# Fitting a helical minibinder to the surface of TsaE

The surface this binder covered on Brachyspira TsaE, a tRNA threonylcarbamoyladenosine biosynthesis protein, ran from a loop bearing a phenylalanine, along a strand with acidic side chains, to a helical patch offering an isoleucine and a lysine.

Target sequence: MKKNIFTKKSNIENIEEIASFLCDTLKNGDLIIMKGNLGFGKTTFVRIFAKLLKSDDIVSSPSFTLINEYDIILKNEETILRHVDLYRLSSEDELNNIGFKDKIKERGITMIEWGDKFESYFDKPYYELEIEMLENEEKSRLYRINLIQ

Starting minibinder, 65 residues: GESLLEQARRILERMLAEAEAGDADLTADDRQFVRQFRRWRRRGDPILIRVLLRDFVRYLREYRQ

Structure prediction before any mutation:
């Protein structure tokens, strides 16, 4: 069952309200699947999100790495942001081989780019962040956060 | 025989040492691998280290030529 819990139109470079909503909503063990085509701002969102959560780490696209981890502070508690990019992955076998289902349930928050390639792989509940480009608005995006349960 | 993952580990350990010494012959992508390797080696996460090493082998083969 999919329930929209937040919708906001915003500039791709000014996403603090969307990120703040997630910070208030998420807890350790939560999973966010990020949906949107290449260039819609998924990695930029993760970078701003991590900065809002007081990460001192430099967030970059995990284009060559499957998983990057960063230290963050969530609700006054030190924890981990696990940034995953499944773009280059062609099958779930690689995820199974590393025990990925158990890894994403560990302490921390997991944000997955291109996770919709394998939606049936992920156990419910989880969150979904949809980023949609608006026609004739180069830097504006529509952001939807859905709870999948 | 030494596995490809063991070879990749030694290369990445050398790159980490060079980065800590201030040797700047590393690309931005190299530095990302080094940063994650340092983090997971310090925390003792063998699963994530193995994942990173597999990614690094592919990176060396396809891009760092």
């Amino acid at each position: 069952m999919k329930k929209n819990i937040f919708t906001k139109k915003s500039n791709i470079e000014n996403i603090e309200e969307i990120a703040s909503f997630l910070c208030d909503t998420l807890k350790n063990g939560d999973l966010i699947i990020m949906k949107g085509n290449l260039g819609f701002g998924k990695t930029t969102f993760v970078r701003i999100f991590a900065k809002l959560l007081k990460s001192d780490d430099i967030v970059s696209s995990p284009s060559f790495t499957l998983i990057n981890e960063y230290d963050i502070i969530l609700k006054n508690e030190e924890t981990i942001l696990r940034h995953v990019d499944l773009y280059r992955l062609s099958s779930e076998d690689e995820l199974n081989n590393i025990g990925f289902k158990d890894k994403i349930k560990e302490r921390g928050i997991t944000m997955i780019e291109w996770g919709d390639k394998f939606e049936s792989y992920f156990d419910k509940p989880y969150y979904e962040l949809e980023i949609e480009m608006l026609e004739n608005e180069e830097k504006s995006r529509l952001y939807r956060i859905n709870l999948i349960q | 025989g030494e596995s490809l993952l063991e070879q990749a580990r030694r290369i990445l350990e050398r790159m980490l040492a060079e980065a800590e010494a201030g040797d700047a012959d590393l690309t931005a992508d190299d530095r990302q691998f080094v940063r994650q390797f340092r983090r997971w080696r310090r925390r003792g996460d063998p699963i994530l280290i193995r994942v990173l090493l597999r990614d690094f082998v592919r990176y060396l083969r396809e891009y760092r030529q």

Every structure and binding effect described here came from computation, with nothing measured in a lab.

At the start, the binder's second helix lay against the target's strand at N68, E69, Y70 and D71. Its third helix met the target's L66, I98 and K103, and both helices gathered around the target's F64. Each variant was built on the working design, meaning the best one so far.

## The first helix

From what the model said, Q7E likely enhanced binding. Neither glutamine nor glutamate at this position in the binder's first helix kept in contact with TsaE, so the contacts did not explain the gain. Q7E entered the working design.

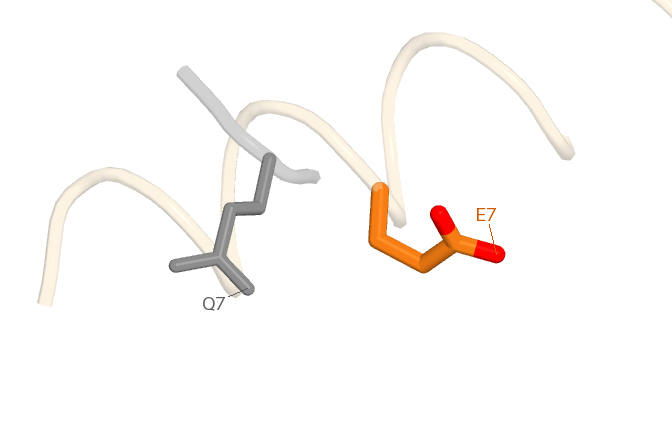
The binder's Q7E mutation, old side chain in gray and new in orange, with no target residue (blue in other close-ups) near enough to draw. Dashes in these pictures mark polar contacts in a single prediction; the description keeps to bonds found in a majority of the models.

## Around the target's F64 loop

Should A28L, F33Q and R35H be adopted, the prediction ran, the target would be held far more weakly. In the binder's second helix, F33 had rested against the target's F64 and T65, R35 now only grazed the target's D57 and I58, and A28 had no lasting contact. Polar glutamine may have been a poor partner for the target's ring, but the variant could not be placed reliably, and no mutation could be singled out.

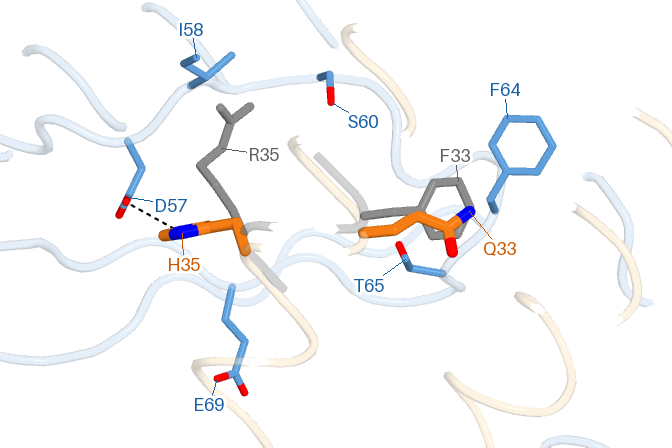
F33Q and R35H, with target residues D57, I58, S60, F64, T65 and E69.

Consider D29Y, F33Y and R35I, which together worsened predicted binding greatly. The binder's D29 and F33 had both touched the target's F64, while R35 sat at the fringe of the interface. Tyrosines at both loop-facing positions may have crowded the site, though no dependable bound structure emerged to check this.

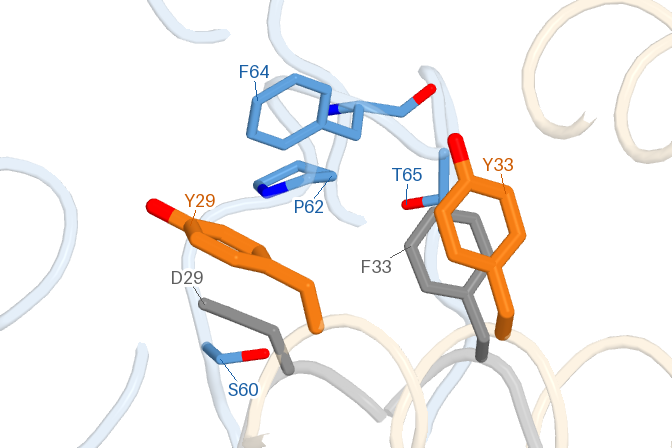
F33Y and D29Y beside the target's S60, P62, F64 and T65.

According to the model, A28P, F33W and Y59V likely diminished binding sharply. The binder's F33 and Y59 had met the target's F64 from different helices, and the new contacts were left unresolved. Tryptophan's bulk, valine's short reach or proline's constraint on the backbone could each have contributed.

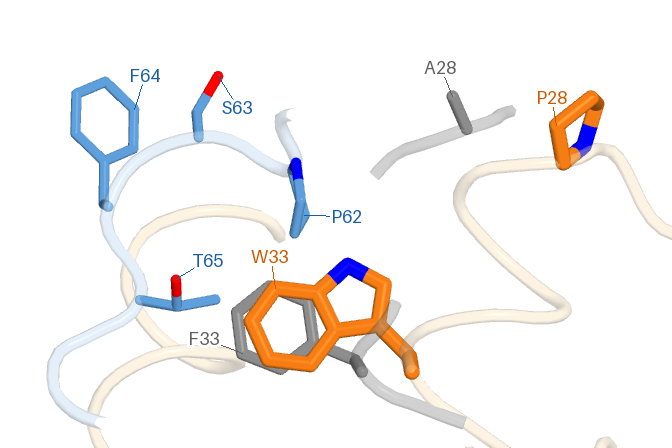
F33W and A28P near the target's P62, S63, F64 and T65.

With D29V, R43F and D45I adopted, the target was expected to be held much more weakly. The binder's D29 had leaned on the target's F64, R43 had brushed the target's D71 and I80, and D45, in the loop between helices, had formed a salt bridge with the target's K103. Isoleucine cannot make that bridge, a plausible cost, although the variant's position on TsaE was uncertain. The working design still carried only Q7E.

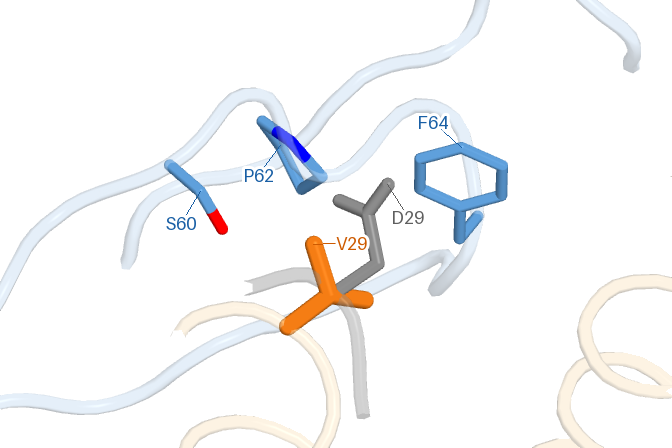
D29V with the target's S60, P62 and F64.

Consider next D30E and F33M, which tended to improve modelled binding. Binder position 30 had no steady partner before or after, while M33 kept the contact with the target's T65 and gave up F64. Nearby, the binder's D55 came against the target's F64, its Q32 moved a hydrogen bond from the target's Y70 to the I58 backbone, and its Y63 lost one to the target's R88. Flexible, nonpolar methionine may have let the helices settle differently, but the credit belonged to the pair. Both were kept.

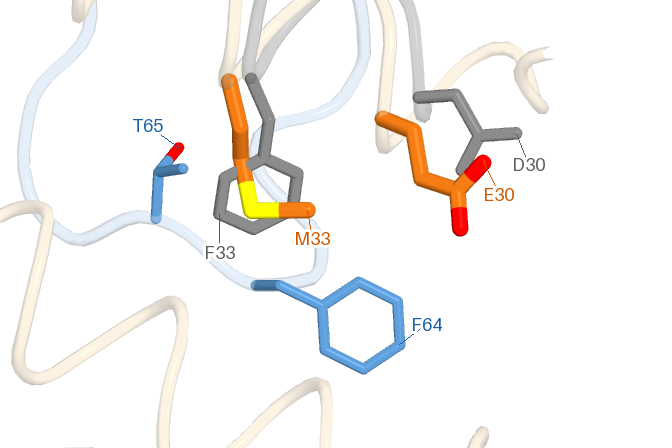
F33M and D30E, shown with the target's F64 and T65.

## The strand and its hydrophobic neighbors

From what the model said, D29Y and V51M likely weakened binding a great deal. The binder's V51, in the third helix, had nestled against the target's L66 and I98, and its D29 against the target's F64. Both replacements were larger and perhaps lacked room, but there was no trustworthy complex to inspect.

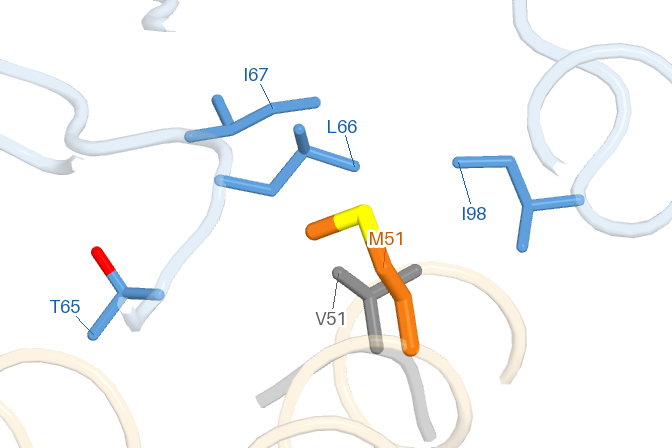
V51M among the target's T65, L66, I67 and I98.

Were R39E and Y63D adopted, the computed hold on the target would be far weaker. The binder's R39 had lain along the target's E69 and formed a salt bridge with D71, while its Y63 had touched the target's F64. The new arrangement was unclear, but one acid facing an acidic strand and another replacing an aromatic contact were plausible mismatches.

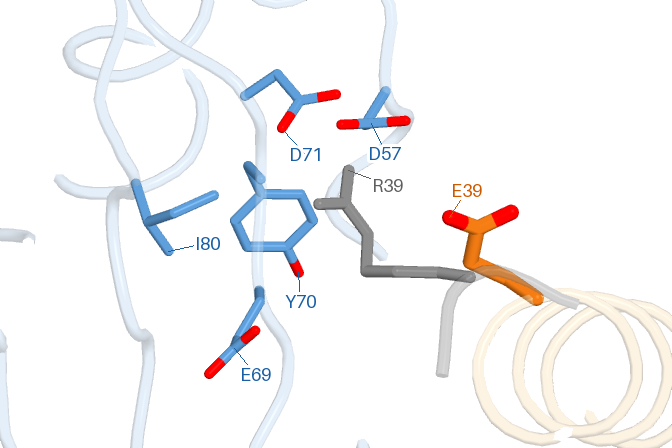
R39E facing the target's D57, E69, Y70, D71 and I80.

Take Q32F, Q36N and V51L, which made predicted binding much worse. The binder's F32 pressed against the target's V59, S60 and Y70, giving up glutamine's hydrogen bonds to S60 and the I58 backbone. Its shorter N36 bonded to the target's N68 instead of the E69 backbone, and its L51 kept the target's L66 but lost I98. A new salt bridge from binder R54 to target E94 apparently did not compensate.

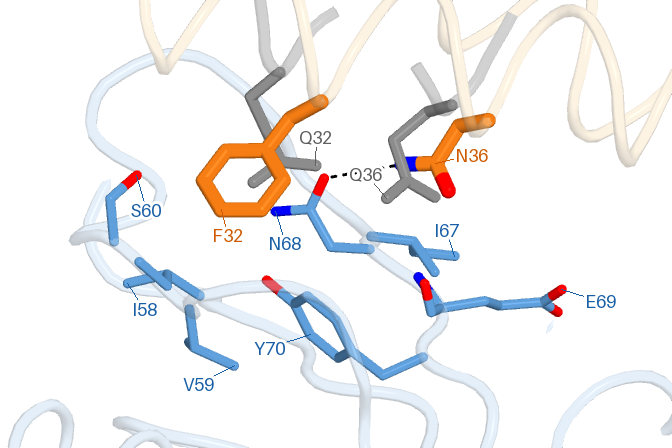
Q32F and Q36N with target residues including I58, V59, S60, N68, E69 and Y70.

The model suggested that M33V and L48I likely diminished binding. Binder position 33 switched from the target's T65 to F64, while position 48 stayed against the target's K103. Elsewhere, the binder's W40 lost its contact with the target's I67 and its hydrogen bond to E69, and its Q36 stopped packing against E69. Both new side chains branch close to the backbone, which may have unsettled the helices. The working design stayed unchanged through these variants.

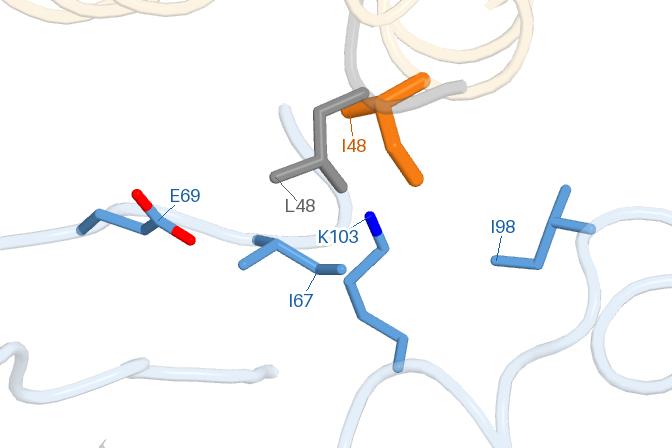
L48I beside the target's I67, E69, I98 and K103.

Should R41V, I47V and Y63V be adopted, TsaE was predicted to be held more tightly. The binder's V47 still reached the target's I98, and its V63 the target's F64, so smaller side chains seemed sufficient. Binder position 41 had no stable contact either way, and Q36 ceased packing against the target's E69. These contacts offered no clear reason for the gain. All three mutations were carried forward.

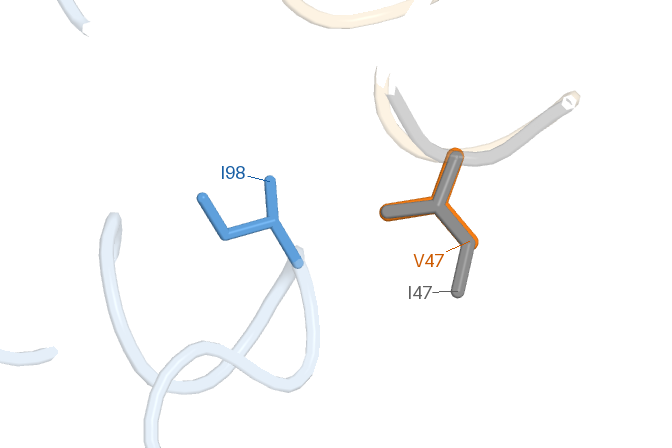
I47V next to the target's I98.

Consider W40F and F56M, which tended to improve computed binding. The binder's F40 stayed against the target's E69 but lost tryptophan's hydrogen bond to it and the contact with I67. Binder position 56 had no steady target contact in either form.

The surrounding charges changed partners. The binder's R39 traded a salt bridge with the target's D57 for one with E69, and its R43 moved from E69 to D71. This pairing may have outweighed the binder's D45 approaching the like-charged E69 and its Q32 no longer packing against the target's N68. Neither mutation was tested alone, and both joined the working design.

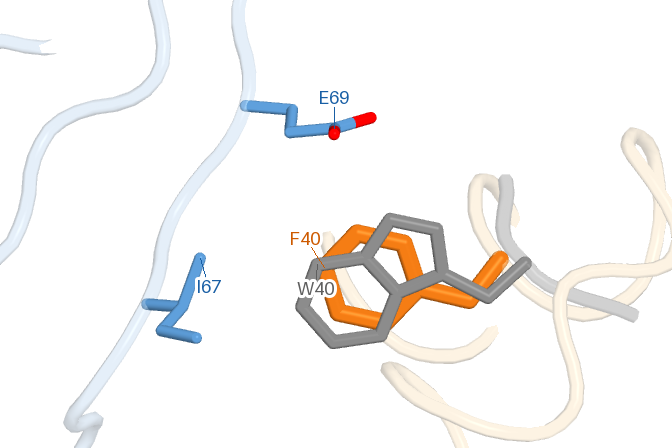
W40F with the target's I67 and E69.

## The face of the third helix

By the model's account, D29E, L48E and Y59W likely reduced binding severely. The binder's L48 had sat among the target's I67, E69 and K103, so glutamate probably put a negative charge beside another in a partly nonpolar spot. Its D29 had hydrogen-bonded to the target's S63 and, like Y59, touched F64. Larger replacements might have disturbed that fit, though no reliable binding arrangement was found.

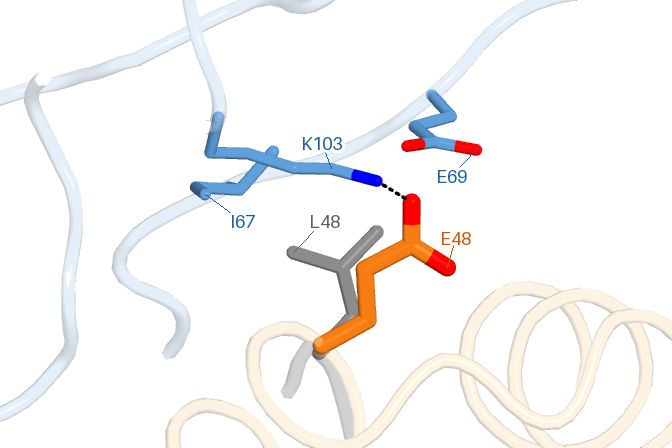
L48E amid the target's I67, E69 and K103.

If Y59G were adopted, the predicted grip would be far weaker. The binder's tyrosine had rested on the target's F64, and glycine offered no lasting contact. The binder's E62 and V63 also lost F64, and its V47 lost the target's K103. This lone mutation suggested that Y59 supported the wider face, through its ring, through keeping the helix steadier than glycine could, or both.

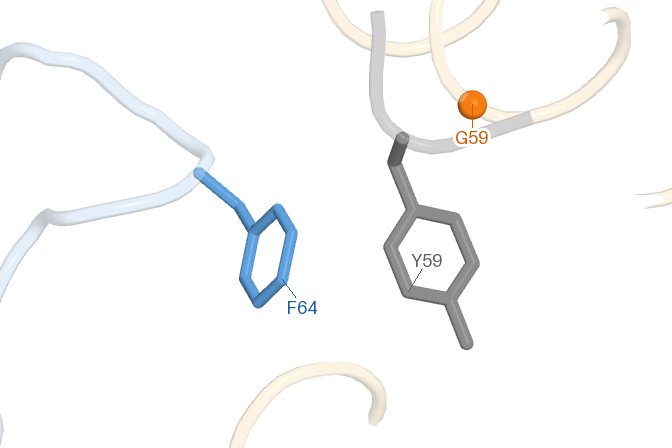
Y59G opposite the target's F64.

## The arginines of the second helix

Consider R35H, which tended to worsen modelled binding. The binder's arginine had lain against the target's I58, whereas histidine made a hydrogen bond to the target's D57. The long side chain's packing was apparently worth more than the new bond, and R35 stayed.

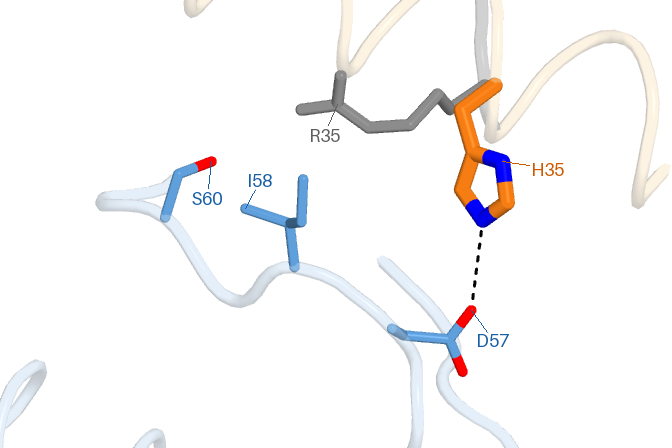
R35H near the target's D57, I58 and S60.

From what the model said, R39H and Y59F likely diminished binding greatly. The binder's H39 touched and hydrogen-bonded to the target's E69, but lacked arginine's salt bridges to E69 and D71 and its contact with Y70. The binder's F59 still met the target's F64, while its V47 lost the target's K103. The missing positive charge seemed the likelier cause, although tyrosine's hydroxyl was never tested separately. Neither mutation was kept.

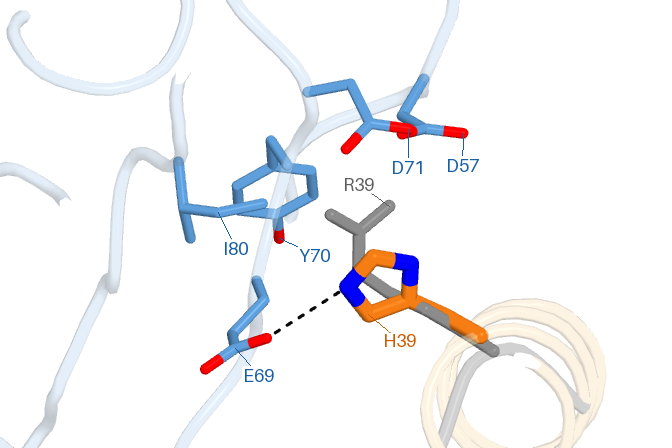
R39H with the target's D57, E69, Y70, D71 and I80.

## The whole interface

The best design carried Q7E, D30E, F33M, W40F, R41V, I47V, F56M and Y63V, and was predicted to bind far better than the starting one.

Final sequence: GESLLEEARRILERMLAEAEAGDADLTADERQMVRQFRRFVRRGDPVLIRVLLRDMVRYLREVRQ

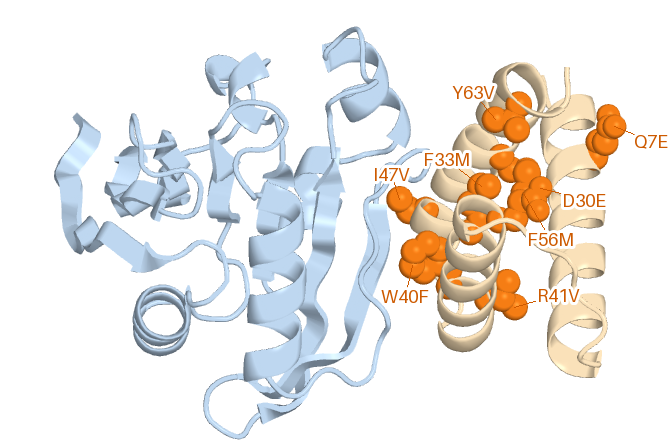
The final complex, with the target pale blue, the binder pale orange and side chains that differ from the start as orange spheres.

Along the target's acidic strand, the predictions favored long, positive side chains at binder positions 39 and 43, paired with the target's E69 and D71. Glutamines at binder positions 32 and 36 supplied hydrogen bonds, with phenylalanine at 40 against the target's E69 and arginine at 35 against its I58. Around the target's F64, the favored binder kept an aromatic ring at 59, supported by D29, D55, E62 and a valine at 63. Its aliphatic V47, L48 and V51 covered the target's L66, I67, I98 and K103, and its D45 paired with that lysine.

The predictions most directly disfavored glycine at binder position 59 and histidine at 35. With less certainty, since these changes came in groups, they also argued against removing the positive charge at 39, putting an acid at 48, replacing the aspartate at 29 or enlarging the valine at 51.